# Side-chain replacements in a minibinder against a Bifidobacterium WhiB regulator

The target is a WhiB family transcriptional regulator from Bifidobacterium.

Target sequence: MGIKRASCAELEKRNPHIADVLWHQAEEGGRRSPKAVDLAIMICMSCPLRMECLADSIANVFDDESIYGGMGRRERQTIAGIMENDGVHARRRDGVDPDKRRLAALEWLRAHRPIVDQVTSMRREYWREDYRKRKARARQAEPVSA

Starting binder sequence: MIDDVLDAVADEVEESSPDPASQLAFLERHLARYFDENAGKLSPREREDIASLIVFFNELVSRQ

Computed backbone of the complex, before any changes:
């Protein structure tokens, strides 16, 4: 016994369909559900491997829209840019071992938890606001009925 | 569809504690209640998805 699994990997093993809906894609060919995204973020915030997952995604420069460590692609780009301003160049691939880049990112993330949490919280508020806007537009589009 | 289930419980979760562990416990309880009240209306896929989430959240809460 020695290897912890990410919370999303545990759910994926149990039910690949619902894990795909939460972290990758809500519907075939459709946009992600804001509620599914928010749930995935909430689960990642409790994940024992949150920072490892995030560091791995930054070091390997994952550019898809999946959620890693509670962050979508835009948030991952933001946090990677912030650490680069501090001198941690985790996305730089020229000549540097990916494992060394991942470790450097991981150390930075653990040392800057408040920044990571702030970026994650802003993402959750964005999706909650988007949901409210969609509901408001749907109510305005409905005809007044008797 | 799982979106409809998440909609049914989402407002209750947002009003709960900001603590993620407490939100997961709250979500597990509301999903379990939803499942008990609506099992006959759910498709086999929906039942499997919801049951998986309930077990999964229960395990996560137990590790807190």
């Amino acid at each position: 016994m020695g290897i912890k699994r990410a919370s999303c990997a545990e759910l994926e093993k149990r039910n690949p369909h619902i894990a795909d809906v939460l972290w990758h894609q809500a519907e075939e060919g459709g946009r992600r559900s804001p509620k599914a995204v928010d749930l995935a973020i909430m689960i990642c915030m409790s994940c024992p491997l949150r920072m490892e997952c995030l560091a791995d995604s930054i070091a390997n420069v994952f550019d898809d829209e999946s959620i890693y460590g509670g962050m979508g692609r835009r948030e991952r780009q933001t946090i990677a840019g912030i650490m680069e301003n501090d001198g941690v160049h985790a996305r730089r691939r020229d000549g540097v071992d990916p494992d060394k880049r991942r470790l450097a990112a991981l150390e930075w993330l653990r040392a800057h938890r408040p920044i990571v949490d702030q970026v994650t919280s802003m993402r959750r508020e964005y999706w909650r606001e988007d949901y409210r806007k969609r509901k408001a537009r749907a109510r305005q589009a409905e005809p007044v009925s008797a | 569809m799982i979106d409809d289930v998440l909609d049914a419980v989402a407002d209750e979760v947002e009003e709960s504690s900001p603590d993620p562990a407490s939100q997961l416990a709250f979500l597990e309880r509301h999903l379990a209640r939803y499942f008990d009240e609506n099992a006959g209306k759910l498709s086999p896929r929906e039942r499997e998805d919801i049951a998986s989430l309930i077990v999964f959240f229960n395990e996560l809460v137990s590790r807190q």

Every structure and outcome described here is a computed prediction, and none is a laboratory measurement.

## 1. L60→R

The first step replaces L60, in the binder's third helix, which only grazes the target's S7 and I43. The predicted verdict is neutral. Arginine donates a hydrogen bond to the target's S7 without evident benefit, so the starting design remains the template, the best design so far, on which the next replacement is made.

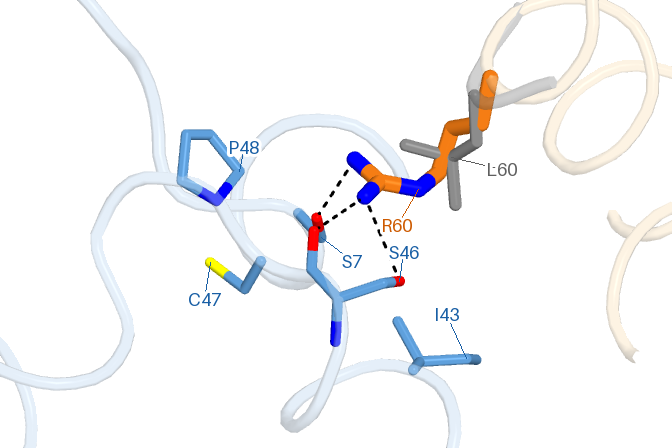
L60→R near the target's S7 and I43, with the old side chain gray, the new one orange and target residues blue. The close-ups each come from a single predicted structure, whose polar contacts are dashed; the text counts only contacts that most of the models share.

## 2. D3→Y and F56→A

D3, in the first helix, hydrogen-bonds to the target's S33 and lies near the like charge of its E27. F56, in the third, packs against the target's S7, L11 and I43. Together the replacements leave predicted binding about the same, and neither is kept. Tyrosine rests on the target's V21 and S33, while alanine scarcely reaches its L11. A gain at one site may offset a loss at the other.

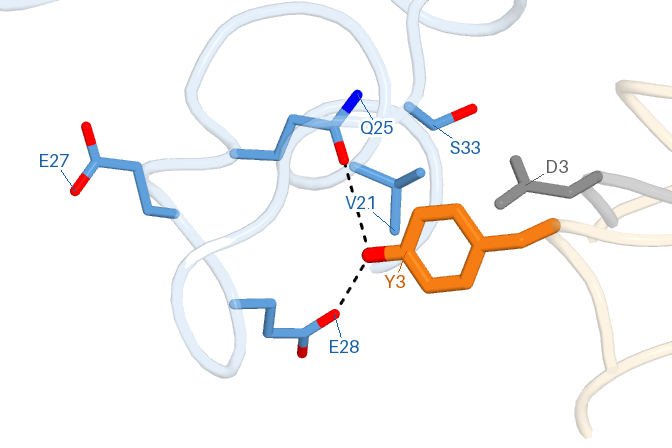
D3→Y beside the target's V21, E27 and S33.

## 3. D49→P and E59→V

Both positions lie in the third helix. D49 hydrogen-bonds to the target's N15 and H17 and packs against its I18, while E59 forms a salt bridge with its R14. The variant is expected to bind far less avidly than the template and is discarded. No reliable binding pose emerges. Proline cannot reproduce the aspartate's hydrogen bonds and tends to disrupt helices, although the valine may share responsibility.

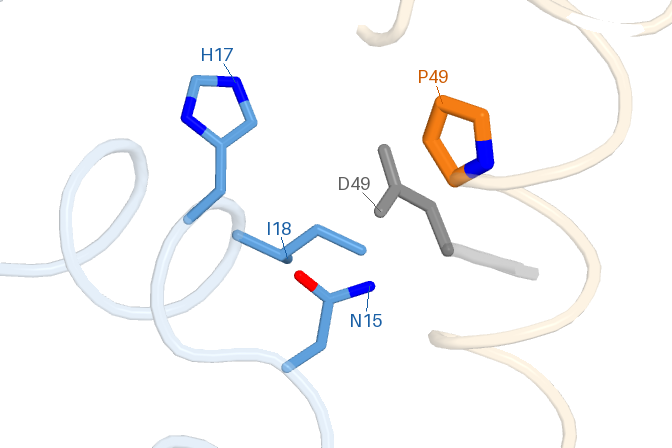
D49→P with the target's N15, H17 and I18.

## 4. L24→A

L24, in the second helix, lies against the target's M42. After its replacement, predicted affinity is on a par with the template, which stands. Alanine makes no stable contact, suggesting that this hydrophobic interaction is dispensable here.

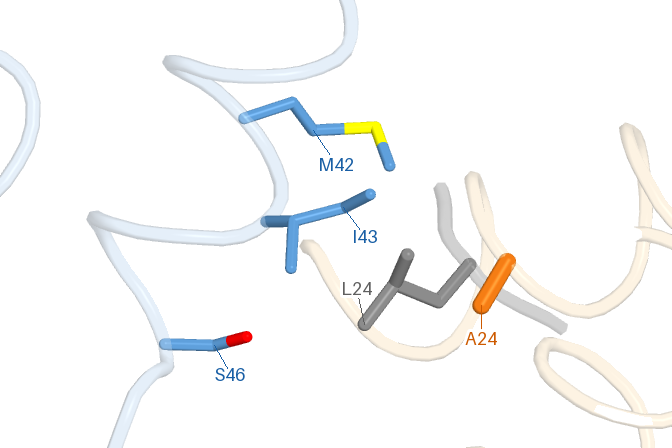
L24→A near the target's M42, I43 and S46.

## 5. R45→Q and F56→L

In the third helix, R45 rests on the target's H17, and F56 covers its S7, L11 and I43. The computed verdict is a gain, and the pair enters the template. Glutamine keeps the contact with the target's H17, and leucine those with its L11 and I43, while the binder's L60 now reaches the target's S46. A smaller aliphatic side chain may let the helix settle more comfortably, but the two contributions cannot be separated.

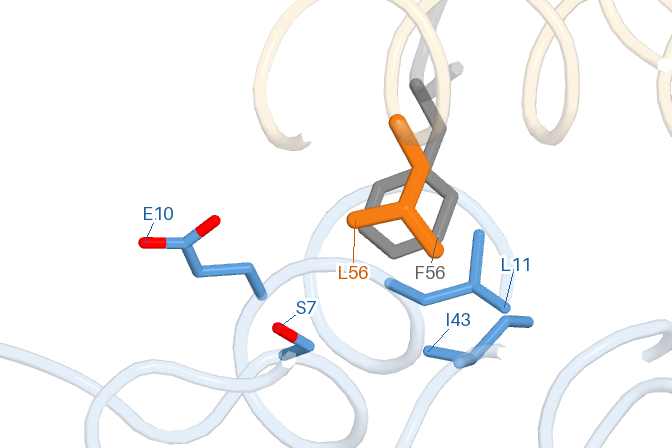
F56→L against the target's S7, E10, L11 and I43.

## 6. L56→I

The newly installed L56 packs against the target's L11 and I43. Exchanging it for its isomer makes no appreciable difference to modelled binding, so leucine stays. Isoleucine touches the target's E10 and L11 instead, and the site appears to accept either shape.

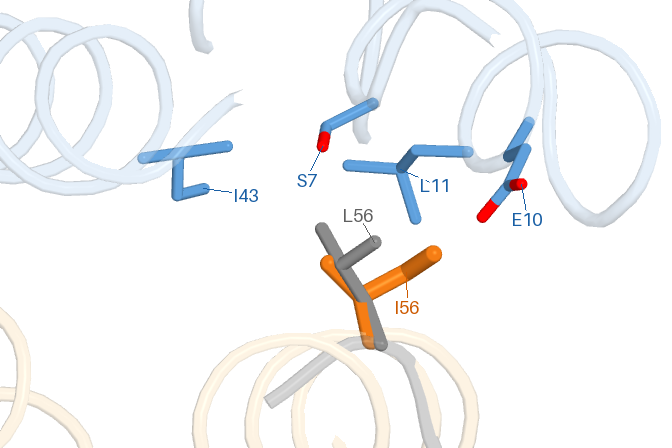
L56→I among the target's E10, L11 and I43.

## 7. E59→Q

E59 pairs with the target's R14 but also sits near the like charge of its E10. The glutamine variant should bind about as avidly as the template and is not adopted. The amide barely reaches the target's E10, and the lost attraction and relieved repulsion may cancel. This tolerance points toward D49→P as the trouble in step 3, although valine at position 59 remains untested alone.

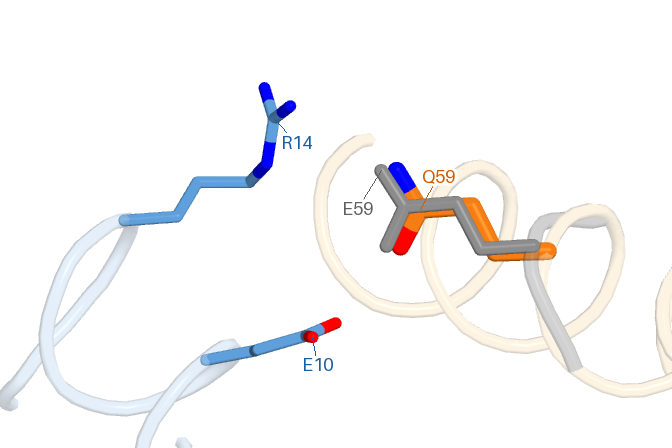
E59→Q with the target's E10 and R14.

## 8. D3→I and E14→Q

In the first helix, D3 hydrogen-bonds to the target's S33, and E14 brushes its K35, R128 and R132. After both replacements, the binder shows a predicted gain in affinity and becomes the template. Isoleucine packs against the target's S33, glutamine has no stable partner, and the binder's M1 gains contact with the target's E28. Removing an acid near the target's acidic E27 and E28 may help, but neither replacement is isolated.

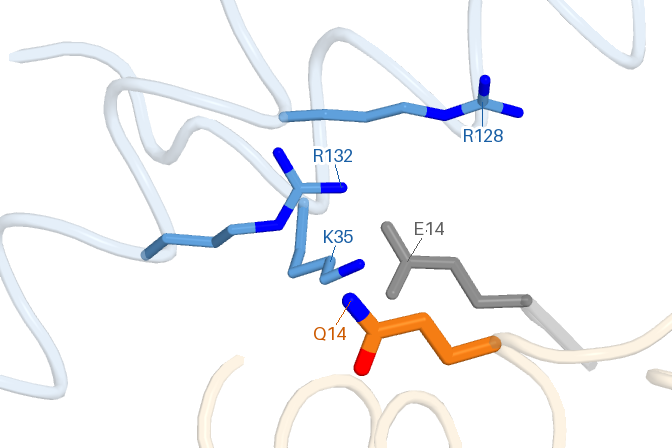
E14→Q near the target's K35, R128 and R132.

## 9. I3→M and D49→Q

I3 rests on the target's S33, while D49 hydrogen-bonds to its N15 and H17. The predicted verdict is a large loss, and the pair is rejected. As in step 3, no dependable pose is found. Both variants lack D49, which suggests that its short carboxylate anchors the third helix in a way that even a polar amide cannot, though a contribution from methionine is not excluded.

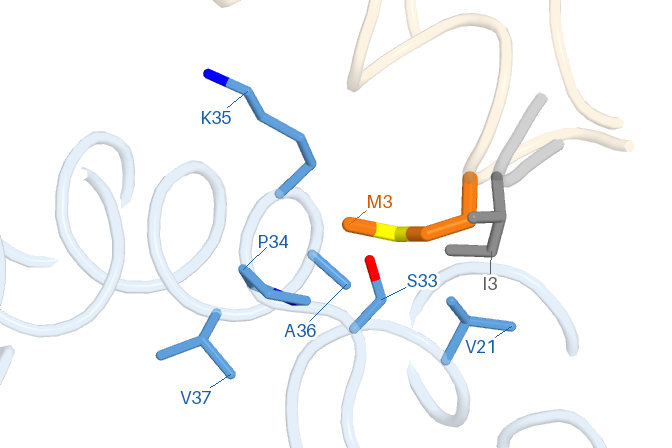
I3→M, laid onto the template's pose, near the target's V21, S33 and K35.

## 10. A10→Q and Q45→I

A10, in the first helix, packs against the target's K35, and Q45 against its H17. The replacements leave predicted binding essentially unchanged and are not retained. Each new side chain keeps the same partner, so neither position seems demanding about size or polarity.

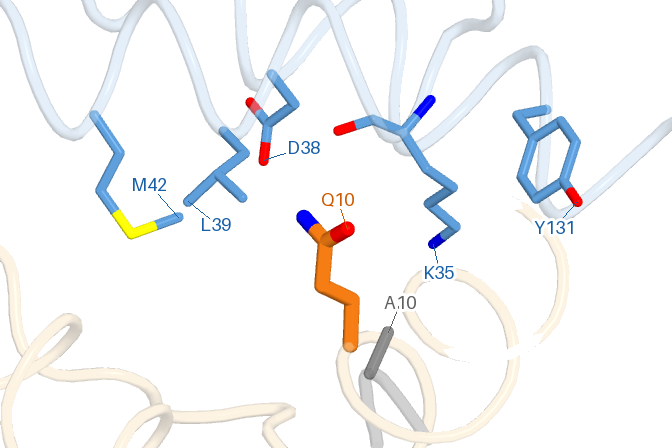
A10→Q beside the target's K35, D38 and L39.

## 11. V55→G and F57→G

In the third helix, V55 skims the target's R14, and F57 lies on its L39 and I43. The double glycine variant is expected to bind about as avidly as the template, which is kept. Neither glycine holds a contact, and the binder's L53 and L60 also lose some packing. The contacts do not explain why so much loss is tolerated.

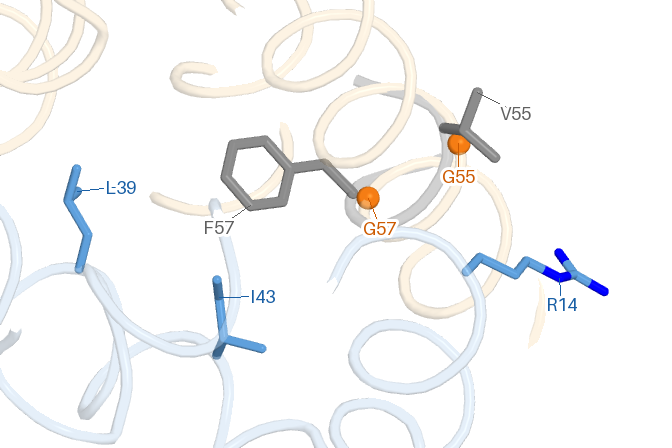
F57→G and V55→G with the target's R14, L39 and I43.

## 12. P18→W and R63→I

P18, in a binder loop, only just meets the target's R124. R63, at the end of the third helix, forms a salt bridge with the target's E10 and touches its P48. After these replacements, computed affinity is level with the template, and both are set aside. Tryptophan finds no lasting partner, and isoleucine keeps only the target's P48, implying that this peripheral salt bridge contributes little.

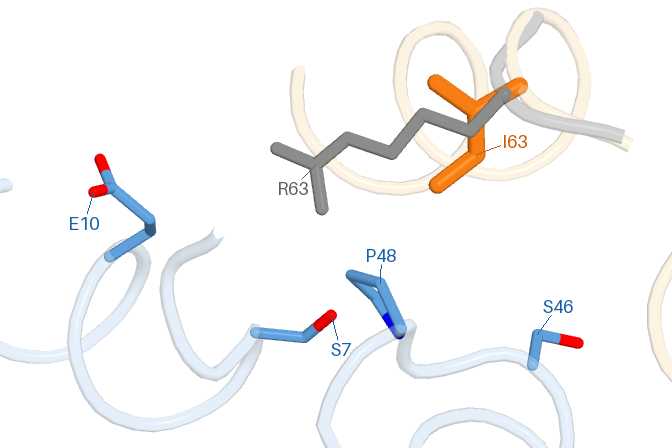
R63→I near the target's S7, E10 and P48.

## 13. M1→S and Q45→R

The binder's terminal M1 packs against the target's E28, and Q45 against its H17. The predicted verdict is neutral, leaving the template unaltered. Serine gives up its contact, while the restored arginine still rests on the target's H17. The apparent indifference of position 45 hints, without proof, that F56→L mattered more in step 5.

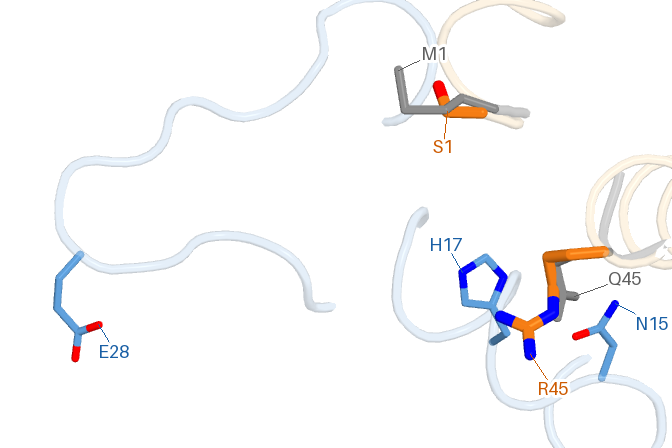
Q45→R and M1→S with the target's N15, H17 and E28.

## 14. D7→E and L27→V

D7, in the first helix, makes only marginal contact with the target's K35 and Y131, as does L27, in the second, with its L39 and M42. The pair makes predicted binding stronger and is carried forward. Glutamate forms a salt bridge with the target's R31, hydrogen-bonds to its S33 and packs against its K35. Valine sits on the target's L39 and M42. The longer acid's reach and closer hydrophobic packing are both plausible causes.

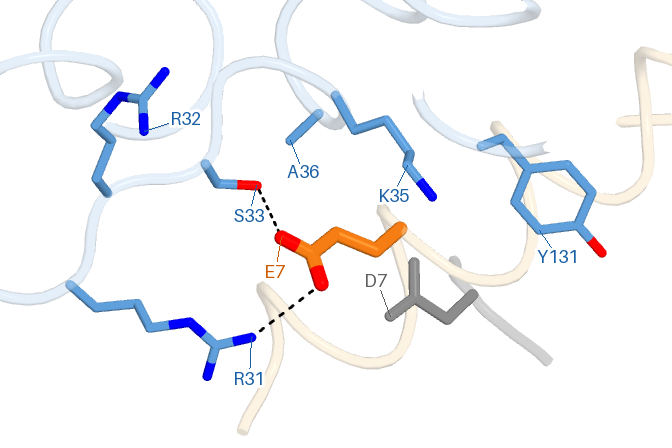
D7→E among the target's R31, S33, K35 and Y131.

## 15. E7→L and D11→N

E7 engages the target's R31, S33 and K35, while D11, one turn along, forms a salt bridge with its K35 and packs against its Y131. This variant should bind far less avidly than the template and is dropped. The pose shifts, with leucine on the target's K35, A36 and L39 and asparagine retaining only its Y131. The binder's D4 also loses a salt bridge to the target's R31. Hydrophobic packing apparently cannot substitute for charge pairing on this basic surface.

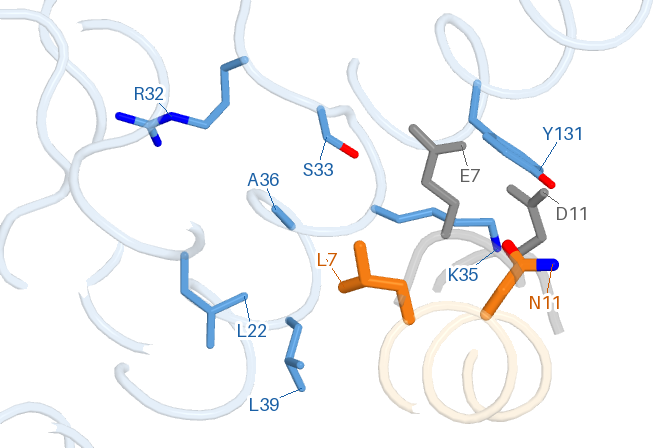
E7→L and D11→N near the target's S33, K35, L39 and Y131.

## 16. F57→D

In the present template, F57 packs against the target's I43. After its replacement, predicted affinity falls sharply, so phenylalanine stays. Aspartate makes no stable contact. Since glycine was tolerated in step 11, albeit in an earlier template, the likelier cause is the cost of placing a charge beside a hydrophobic patch, rather than loss of the ring alone.

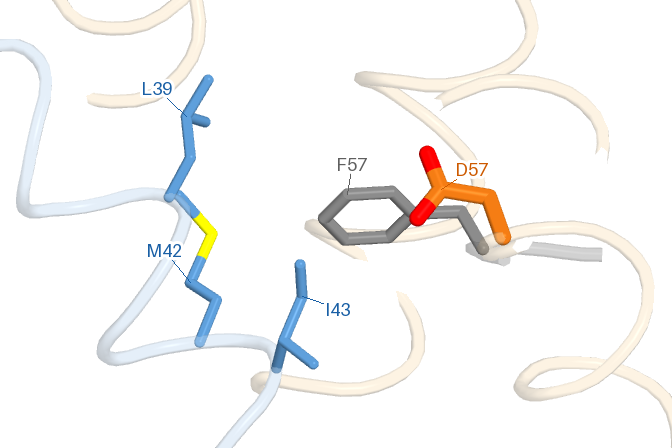
F57→D facing the target's L39, M42 and I43.

## 17. L60→V

L60 now packs against the target's I43. The computed verdict on valine is a gain, and it joins the template. It preserves that contact, while the binder's R63 loses its salt bridge with the target's E10. The contacts offer no clear explanation, although a compact side chain may fit more easily than leucine or the arginine of step 1.

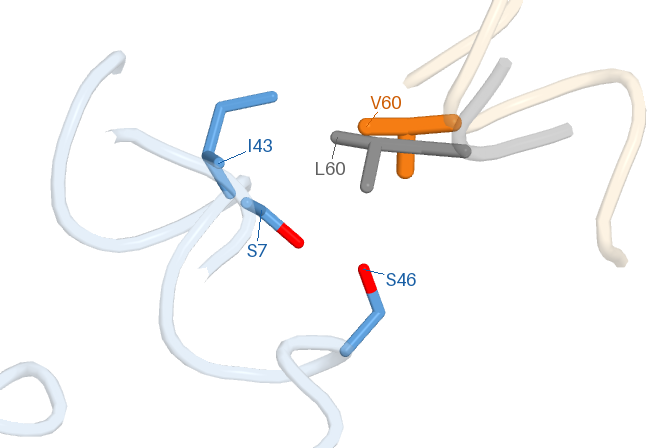
L60→V beside the target's S7, I43 and S46.

## 18. S52→T and F57→Q

In the third helix, S52 hydrogen-bonds to the target's N15, and F57 covers its L39 and I43. The replacements make predicted binding much weaker and are not kept. Threonine retains the hydrogen bond and adds contact with the target's L11, but glutamine finds no stable partner. The pose shifts, and the binder's D11 parts from the target's K35. A polar residue at position 57 is the suspect, by analogy with step 16, though threonine may contribute.

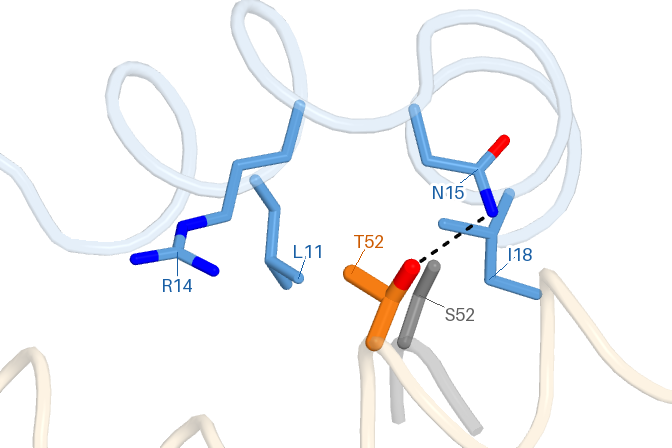
S52→T with the target's L11, R14, N15 and I18.

## What the target wants from a binder

The best design is the template from step 17, which carries D3→I, D7→E, E14→Q, L27→V, R45→Q, F56→L and L60→V. Its interface is modelled with confidence, and it is predicted to bind far better than the starting design.

Final binder sequence: MIIDVLEAVADEVQESSPDPASQLAFVERHLARYFDENAGKLSPQEREDIASLIVLFNEVVSRQ

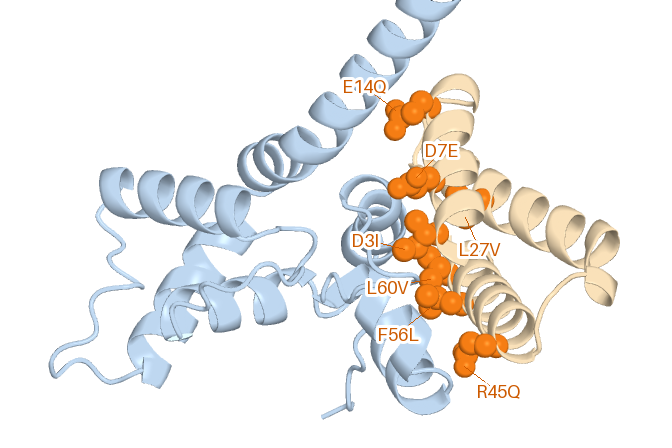
The final complex, with the target pale blue, the binder pale orange and side chains that differ from the start as orange spheres.

The predictions favor a hydrophobic center held between two polar anchors. At one anchor, the binder's acidic D4, E7 and D11 pair with the target's R31, K35 and R134. At the other, the binder's D49 hydrogen-bonds to the target's N15 and H17, supported by a small hydroxyl side chain at binder position 52. Between them, the binder's L6, V27, L53, L56, F57 and V60 cover the target's L11, I18, L22, L39, M42 and I43. Modest aliphatic side chains appear to suit binder positions 3, 27, 56 and 60, though only valine at 60 shows a gain on its own.

Binder positions 1, 10, 18, 24, 45, 55, 59 and 63 accept at least some change with little predicted effect. The changes to avoid, judged largely from paired replacements, are removing D49, neutralizing E7 and D11 together, and placing a charged or polar side chain at position 57.